Ranking the variants of a minibinder against a glyoxalase family protein

We start with an 82-residue minibinder that lays two helices against the strands and loops of its target, a glyoxalase/bleomycin resistance protein/dioxygenase from Micrococcales.

Here is the target: MPRIGRTTVLVSDQDAAIDFYTRALGFRVLFDATLETGFRSVHVGPGAVGDPGLWLVASSSDRVGAQTGGESLLVLYSEDLDADLARLADVGVQPHVGPAGAPGGRYAHVRDPWGTELVLVDAPPPGL

And here is the starting binder: SKLDAEKREIVKQMLSFLKKLIKRFKKDIKKVGGEDLAKLKEEYAATFYYFADDAAMLMAEVGMPFDELNELEKEFEEVLKQ

The predicted pose of the binder on its target:
């Protein structure tokens, strides 16, 4: 059975993208290296090299911020939604949907600086 | 398309870099031992496999055959065994 590995996120500025995903979401830089010809490969994520992560690809395409045509790109499970939203607020990002509660947990929709939509879902408390 | 031609060129540059990386690894691995050897292998492996993964994703997107990349991966792994 295949596993989810890397998700491509188009950005116009890889340094700004590293700053956002590390500061706002608490991800770390898993890989950042540049070929002599100028192509730069950047991977970020919450885990280790073998865990799911984001490939931050520099692009001038009109698909930047619009890879899904208006749908969310990712659903992220949040163990503390208020803390994650506070971290996002510290970098100037407010949810455009929620936080809102429904049976099974709370959720919020945010955008990265390029307009890519991310959904944060509050995970149920363990063992209760 | 123009984007496909640009991606094919990036792949060629990546494959060229991986070939050079293997040559450098073969040379450097002979100069170290013990704990330094393990650290050297980790550093070369991280660089090789991230760029190999990037190349594979671009190659699949534009429909390039994987034969050369597969041979480079095999060659790199042979050096790791030393």
């Amino acid at each position: 059975m295949p596993r989810i590995g890397r998700t491509t996120v188009l950005v116009s500025d890889q340094d700004a993208a590293i700053d956002f995903y590390t500061r706002a979401l608490g991800f770390r830089v898993l890989f950042d290296a540049t070929l002599e010809t100028g192509f730069r490969s950047v991977h970020v994520g919450p885990g280790a090299v073998g865990d799911p992560g984001l490939w931050l690809v520099a692009s001038s395409s009109d698909r930047v911020g619009a890879q899904t045509g208006g749908e969310s790109l990712l659903v992220l499970y949040s163990e503390d939604l208020d803390a994650d939203l506070a971290r996002l607020a510290d970098v100037g990002v407010q949810p455009h949907v929620g936080p809102a509660g429904a049976p099974g947990g709370r959720y919020a929709h945010v955008r990265d600086p390029w307009g890519t939509e991310l959904v944060l879902v509050d995970a149920p408390p363990p063992g209760l | 398309s123009k984007l496909d031609a640009e991606k094919r060129e990036i792949v060629k540059q990546m494959l060229s870099f991986l070939k050079k990386l293997i040559k450098r690894f073969k040379k450097d691995i002979k100069k170290v031992g013990g704990e330094d050897l393990a650290k050297l292998k980790e550093e070369y492996a991280a660089t090789f496999y991230y760029f190999a993964d990037d190349a594979a994703m671009l190659m699949a997107e534009v429909g390039m055959p994987f034969d050369e990349l597969n041979e480079l991966e095999k060659e790199f792994e042979e050096v790791l065994k030393q």

On the binder's first helix, I10 and M14 rest against target F39, Q13 hydrogen-bonds to target T37, and F17 meets target L35. On the second helix, Y50 and F51 cover a largely nonpolar patch around target F31. Binder D54 hydrogen-bonds to target S41, H43 and W55, while binder M57 and L58 lean on that same tryptophan.

Every structure and effect we discuss comes from computed predictions, and none is measured. Each trial makes one mutation in the best design so far, which we call the template, and is judged against it.

1. We begin on the first helix with I10→V, where the isoleucine touches target F39. Once this mutation is introduced, the design is predicted to become a weaker binder, so we keep the template. The variant cannot be placed reliably on the target, which leaves us no contacts to read. Valine is one carbon shorter and may simply fall short of the ring.

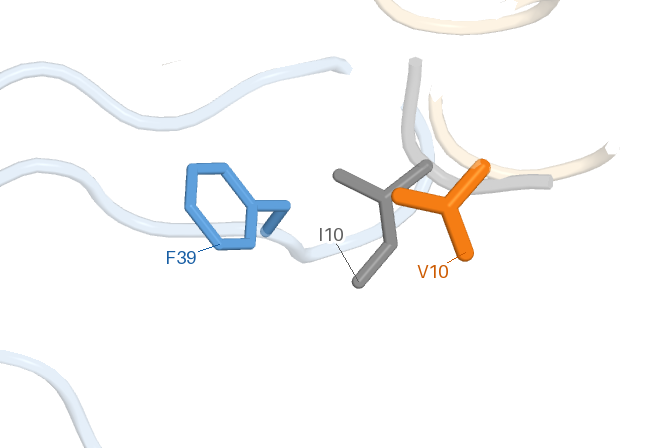
I10→V laid onto the template's pose, with the old side chain in gray, the new one in orange and target F39 in blue. These views use one predicted model apiece and draw its polar contacts as dashes; the text counts only contacts that most of the models share.

2. On the second helix, M57→Q replaces a methionine lying against target W55. Given this mutation, the binder is expected to bind better, and the variant becomes our template. Glutamine stays against W55 and adds a hydrogen bond to target T8. Nearby, binder D54 trades its hydrogen bond to W55 for a salt bridge with target R6. The amide probably helps by serving a polar neighbor while still covering the tryptophan.

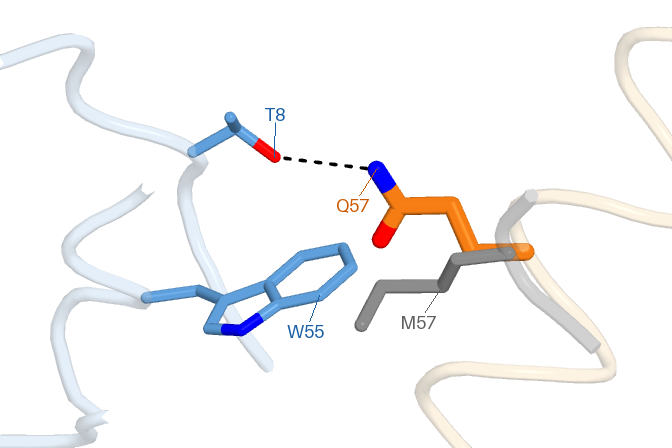
M57→Q with target T8 and W55.

3. Next is M14→I, at a first-helix methionine that contacts target F39. What it produces in the model is tighter binding, so we carry it forward alongside Q57. Isoleucine still touches F39, and its branched, less flexible shape may fit there more snugly. Binder K2 and L3 also gain contacts with target S60 and L10, respectively, though binder T47 and Y50 give some up, so the source of the gain is uncertain.

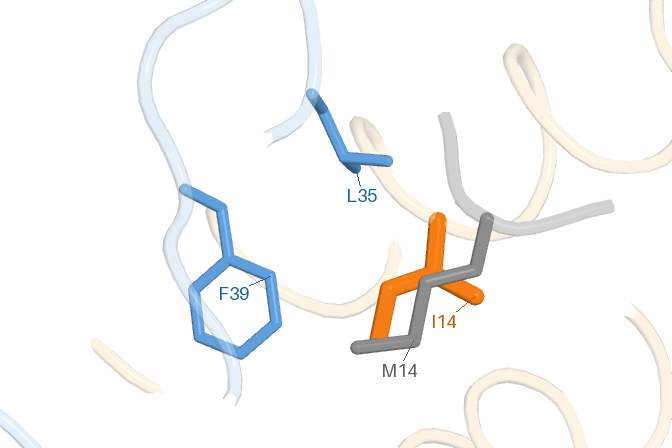
M14→I with target L35 and F39.

4. Now consider Q57→L. In the current template, this glutamine hydrogen-bonds to target R6 and T8 and lies against W55. Our model suggests that the mutation greatly hinders recognition of the target, and Q57 stays. Leucine keeps only the W55 contact, and the salt bridge from binder D54 to target R6 disappears too. The glutamine seems to support a polar network that a hydrocarbon cannot join.

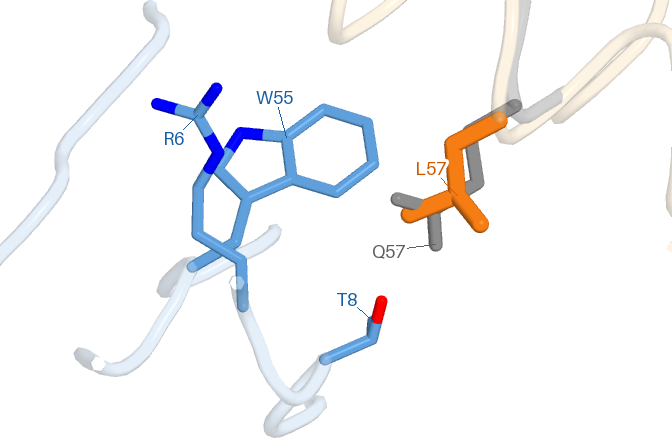
Q57→L with target R6, T8 and W55.

5. D54→W changes the second-helix aspartate that pairs with target R6, hydrogen-bonds to S41 and H43, and touches W55. The predicted effect on binding is strongly unfavorable, and the template stands. No trustworthy arrangement of the complex emerges. We can infer that tryptophan both removes the charge suited to R6 and crowds a site that fits a small polar group.

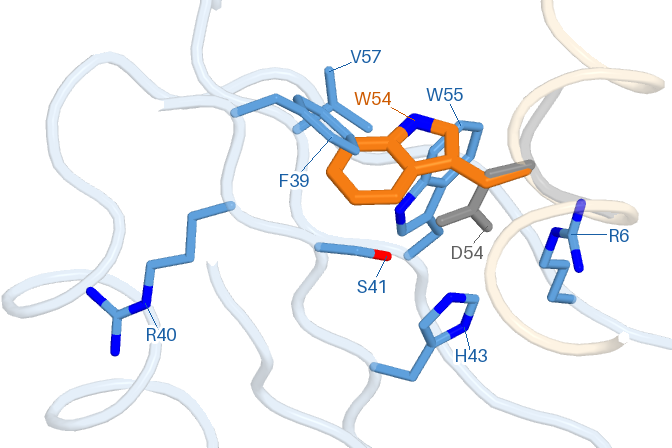
D54→W laid onto the template's pose, among target residues including R6, S41, H43 and W55.

6. With I10→L, we return to the binder's isoleucine beside target F39. In this variant, the modelled bond with the target is about as strong as in the template, so I10 remains. Leucine reaches F39 as well, while contacts from binder K2 and L3 drop away and binder T47 meets target F31. Taken with valine, this suggests that side-chain size matters more here than branching.

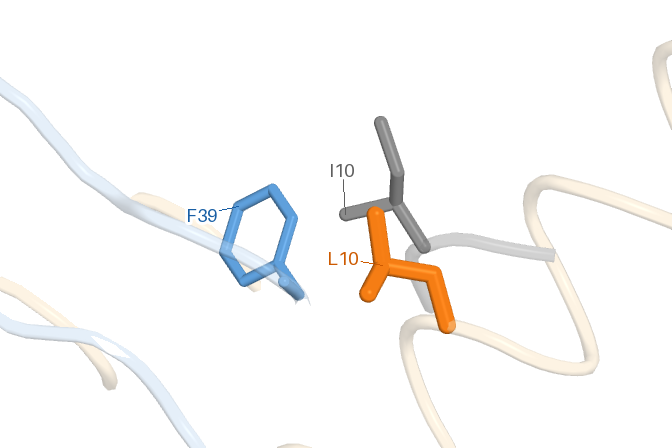
I10→L with target F39.

7. F51→E alters a second-helix ring that spans target F31, A33, L35, F39 and S41. With this mutation in place, the design becomes a weaker binder in the prediction, and we retain F51. Of those partners, glutamate holds on to F31 alone. A charged, flexible side chain is presumably a poor substitute for a broad ring on this mostly nonpolar surface.

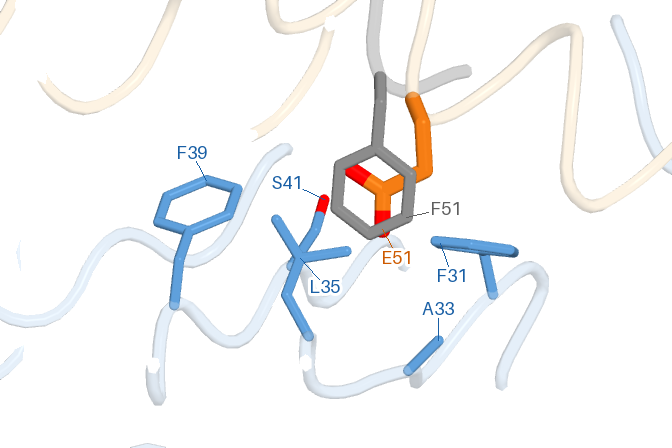
F51→E with target F31, A33, L35, F39 and S41.

8. Near the binder's amino terminus, K2→Q replaces a lysine that hydrogen-bonds to target S60 and touches both S60 and S61. If the binder is given this mutation, it is expected to bind much as before, and the template is unchanged. Glutamine preserves the hydrogen bond and the S61 contact, so the lysine's positive charge appears to add little.

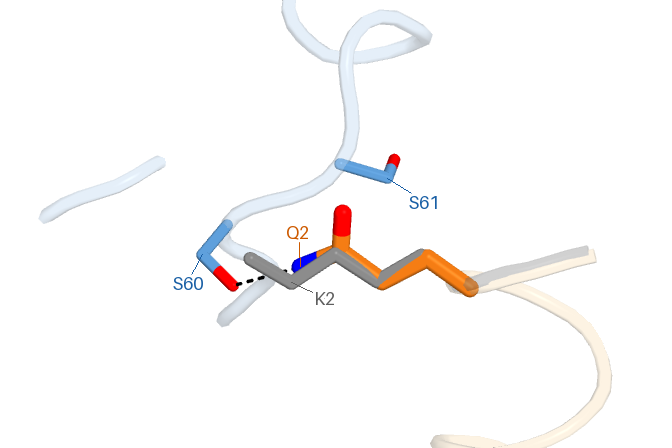
K2→Q with target S60 and S61.

9. F51→D takes us back to the phenylalanine covering target F31, A33, L35, F39 and S41. What it produces is far weaker predicted binding, and we set it aside. The binder's position is too uncertain to assign contacts. Aspartate has glutamate's charge with even less reach, so it probably leaves more of the patch uncovered while bringing a carboxylate close to nonpolar groups.

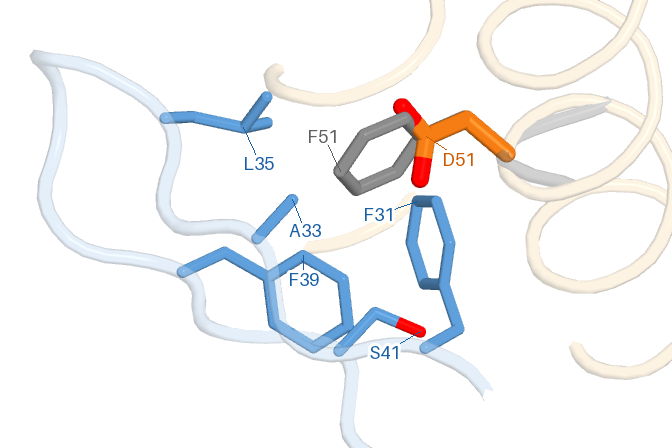
F51→D laid onto the template's pose, with target F31, A33, L35, F39 and S41.

10. D54→K puts lysine where aspartate engages target R6, S41, H43 and W55. Our model suggests that this severely hinders recognition, so we keep the aspartate. There is no dependable docked structure to inspect. A likely explanation is that the longer, positive side chain repels R6 and cannot accept hydrogen bonds from the serine and histidine.

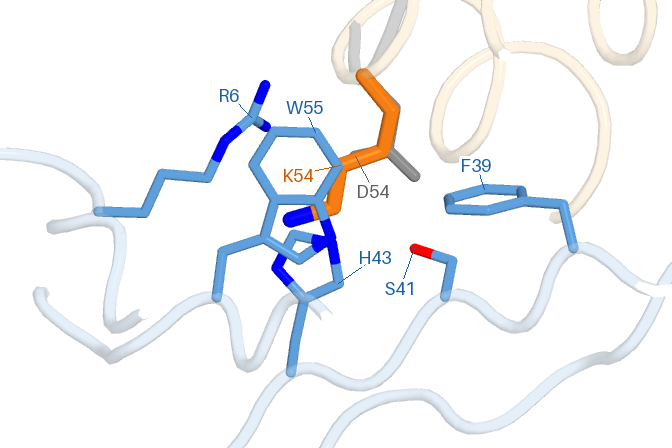
D54→K laid onto the template's pose, with target R6, F39, S41, H43 and W55.

11. On the first helix, Q13→V replaces a glutamine that lies against target T37 and hydrogen-bonds to it and to the backbone of F39. The computed effect on binding is essentially null, and Q13 stays. Valine loses those hydrogen bonds but touches target L35 and T37. Nonpolar contact may make up the difference, or the bonds may be worth little in competition with water.

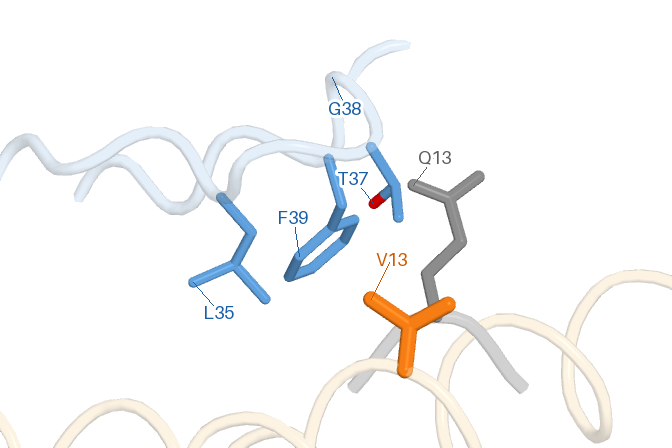
Q13→V with target L35, T37, G38 and F39.

12. Q57→V revisits the glutamine that links target R6 and T8 while resting on W55. In this variant, the predicted bond with the target is weaker than in the template, which we keep. Valine touches W55 but offers no side-chain hydrogen bonds, again pointing to the value of the amide. The contacts do not fully explain why it costs less than leucine, although the binder's D54 salt bridge survives here.

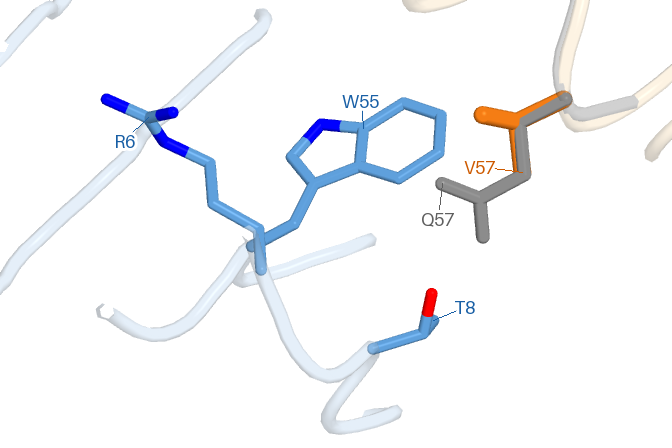
Q57→V with target R6, T8 and W55.

13. Q13→Y brings an aromatic ring to the position that hydrogen-bonds to target T37 and the F39 backbone. Once it is introduced, the design is predicted to be neither a tighter nor a weaker binder, and the template holds. Tyrosine rests on T37 without those hydrogen bonds. Since both a small and a large replacement are tolerated, this spot beside a target loop seems to have room to spare.

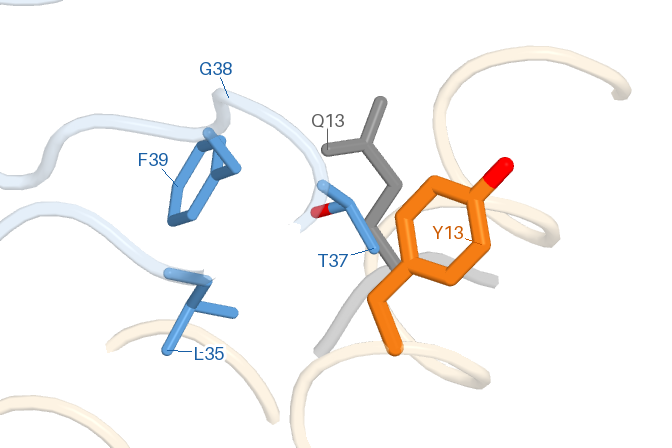
Q13→Y with target L35, T37, G38 and F39.

14. One residue along, I14→Y replaces the isoleucine that sits against target F39. Given this mutation, the binder is expected to bind far worse, so I14 stays. The prediction does not settle on a credible complex. Methionine and isoleucine both fit here, and I would infer that the rigid tyrosine ring is too bulky for the space between helix and target.

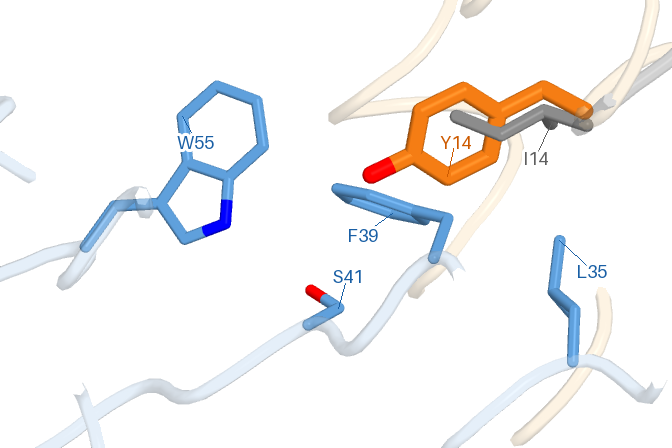
I14→Y laid onto the template's pose, with target L35, F39, S41 and W55.

15. I14→D exchanges that same neighbor of target F39 for a small acidic residue. What this produces in the model is much weaker binding, and again we keep isoleucine. With the binder's placement unresolved, we can only reason from chemistry. Aspartate would remove nonpolar contact and press a charge against the phenylalanine, so the position probably needs hydrophobic character as well as a suitable size.

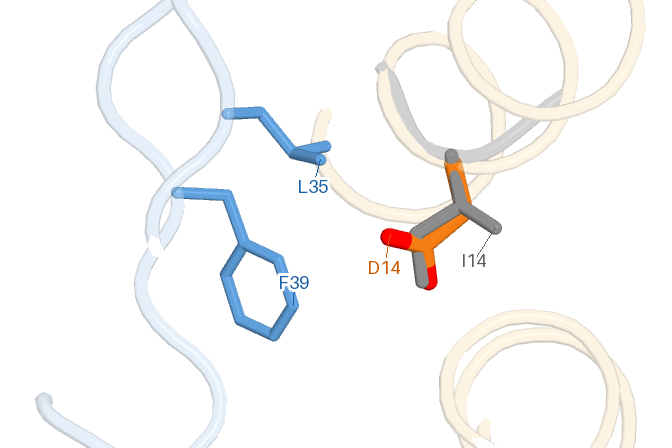
I14→D laid onto the template's pose, with target L35 and F39.

16. Q57→M puts methionine where glutamine bonds to target R6 and T8 and contacts W55, this time with binder I14 present. Our model suggests that the mutation hinders recognition, and Q57 is retained. Methionine touches W55, and binder D54 regains its hydrogen bond to that residue, but position 57 loses its polar links. As with leucine and valine, covering the tryptophan apparently cannot replace them.

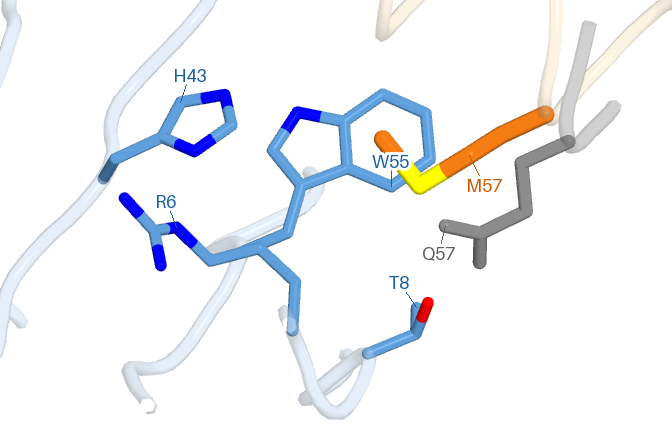
Q57→M with target R6, T8, H43 and W55.

17. D54→F places a phenyl ring at the aspartate that joins target R6, S41 and H43 beside W55. Its predicted effect on binding is highly unfavorable, and the template is unchanged. We get no reliable view of the bound state. Like tryptophan and lysine, phenylalanine is larger and lacks a negative charge, so these trials cannot separate crowding from the loss of polar partners.

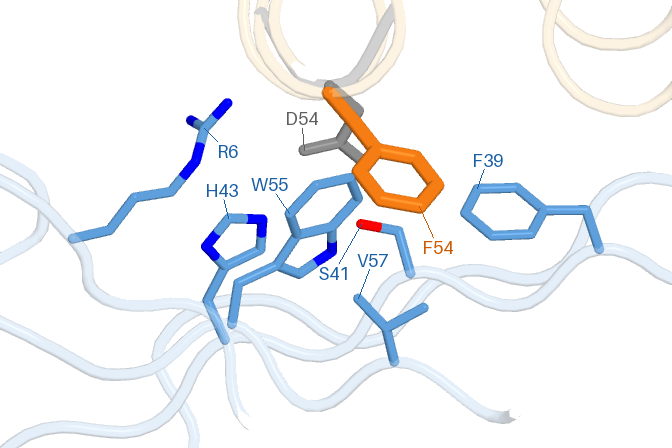
D54→F laid onto the template's pose, among target residues including R6, F39, S41, H43 and W55.

18. Early in the first helix, L3→E replaces a leucine that touches target L10 and the loop residue R63. In this variant, the modelled bond with the target is stronger than in the template, and we adopt it. Glutamate forms a salt bridge with R63, which plausibly suits the arginine better than nonpolar contact does. Other shifts may contribute: binder T47, Y50 and D54 gain contacts, while binder K2 and E6 lose hydrogen bonds to target serines.

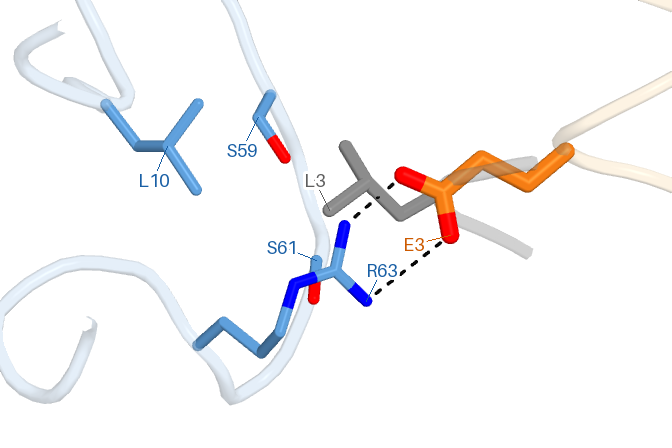
L3→E with target L10, S59, S61 and R63.

The best design overall carries L3→E + M14→I + M57→Q. It ranks far above the start, and its interface is predicted with confidence.

Its sequence is: SKEDAEKREIVKQILSFLKKLIKRFKKDIKKVGGEDLAKLKEEYAATFYYFADDAAQLMAEVGMPFDELNELEKEFEEVLKQ

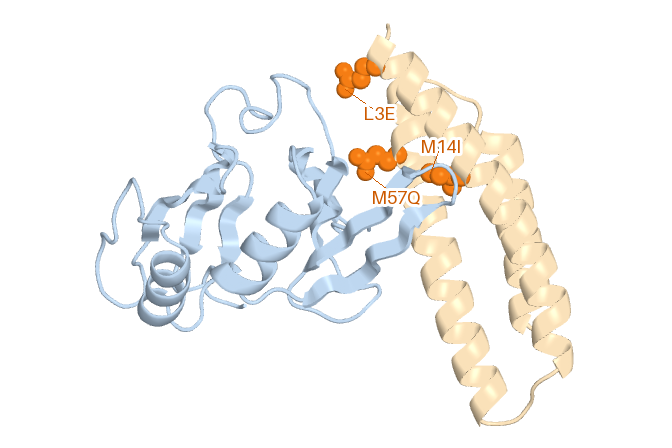
The whole final complex, with the target in pale blue, the binder in pale orange and the side chains from L3→E + M14→I + M57→Q as orange spheres.

So what does this target want from a binder? On the second helix, the predictions favor a polar center: aspartate at 54 for target R6, S41 and H43, and glutamine at 57 to bond with target T8 while covering W55. Beside it, they favor phenylalanine at 51 across the nonpolar strand surface. Binder F17, Y50 and L58 add contacts around these, though no trial tests them.

On the first helix, the predictions favor medium-sized aliphatic side chains against target F39, with isoleucine or leucine at 10 and isoleucine at 14, along with glutamate at 3 facing target R63. Binder positions 2 and 13 tolerate the replacements tried. What the predictions tell us to avoid in the binder is a bulky or positive residue at 54, a nonpolar one at 57, an acid at 51 or 14, a large ring at 14, and a shorter side chain at 10.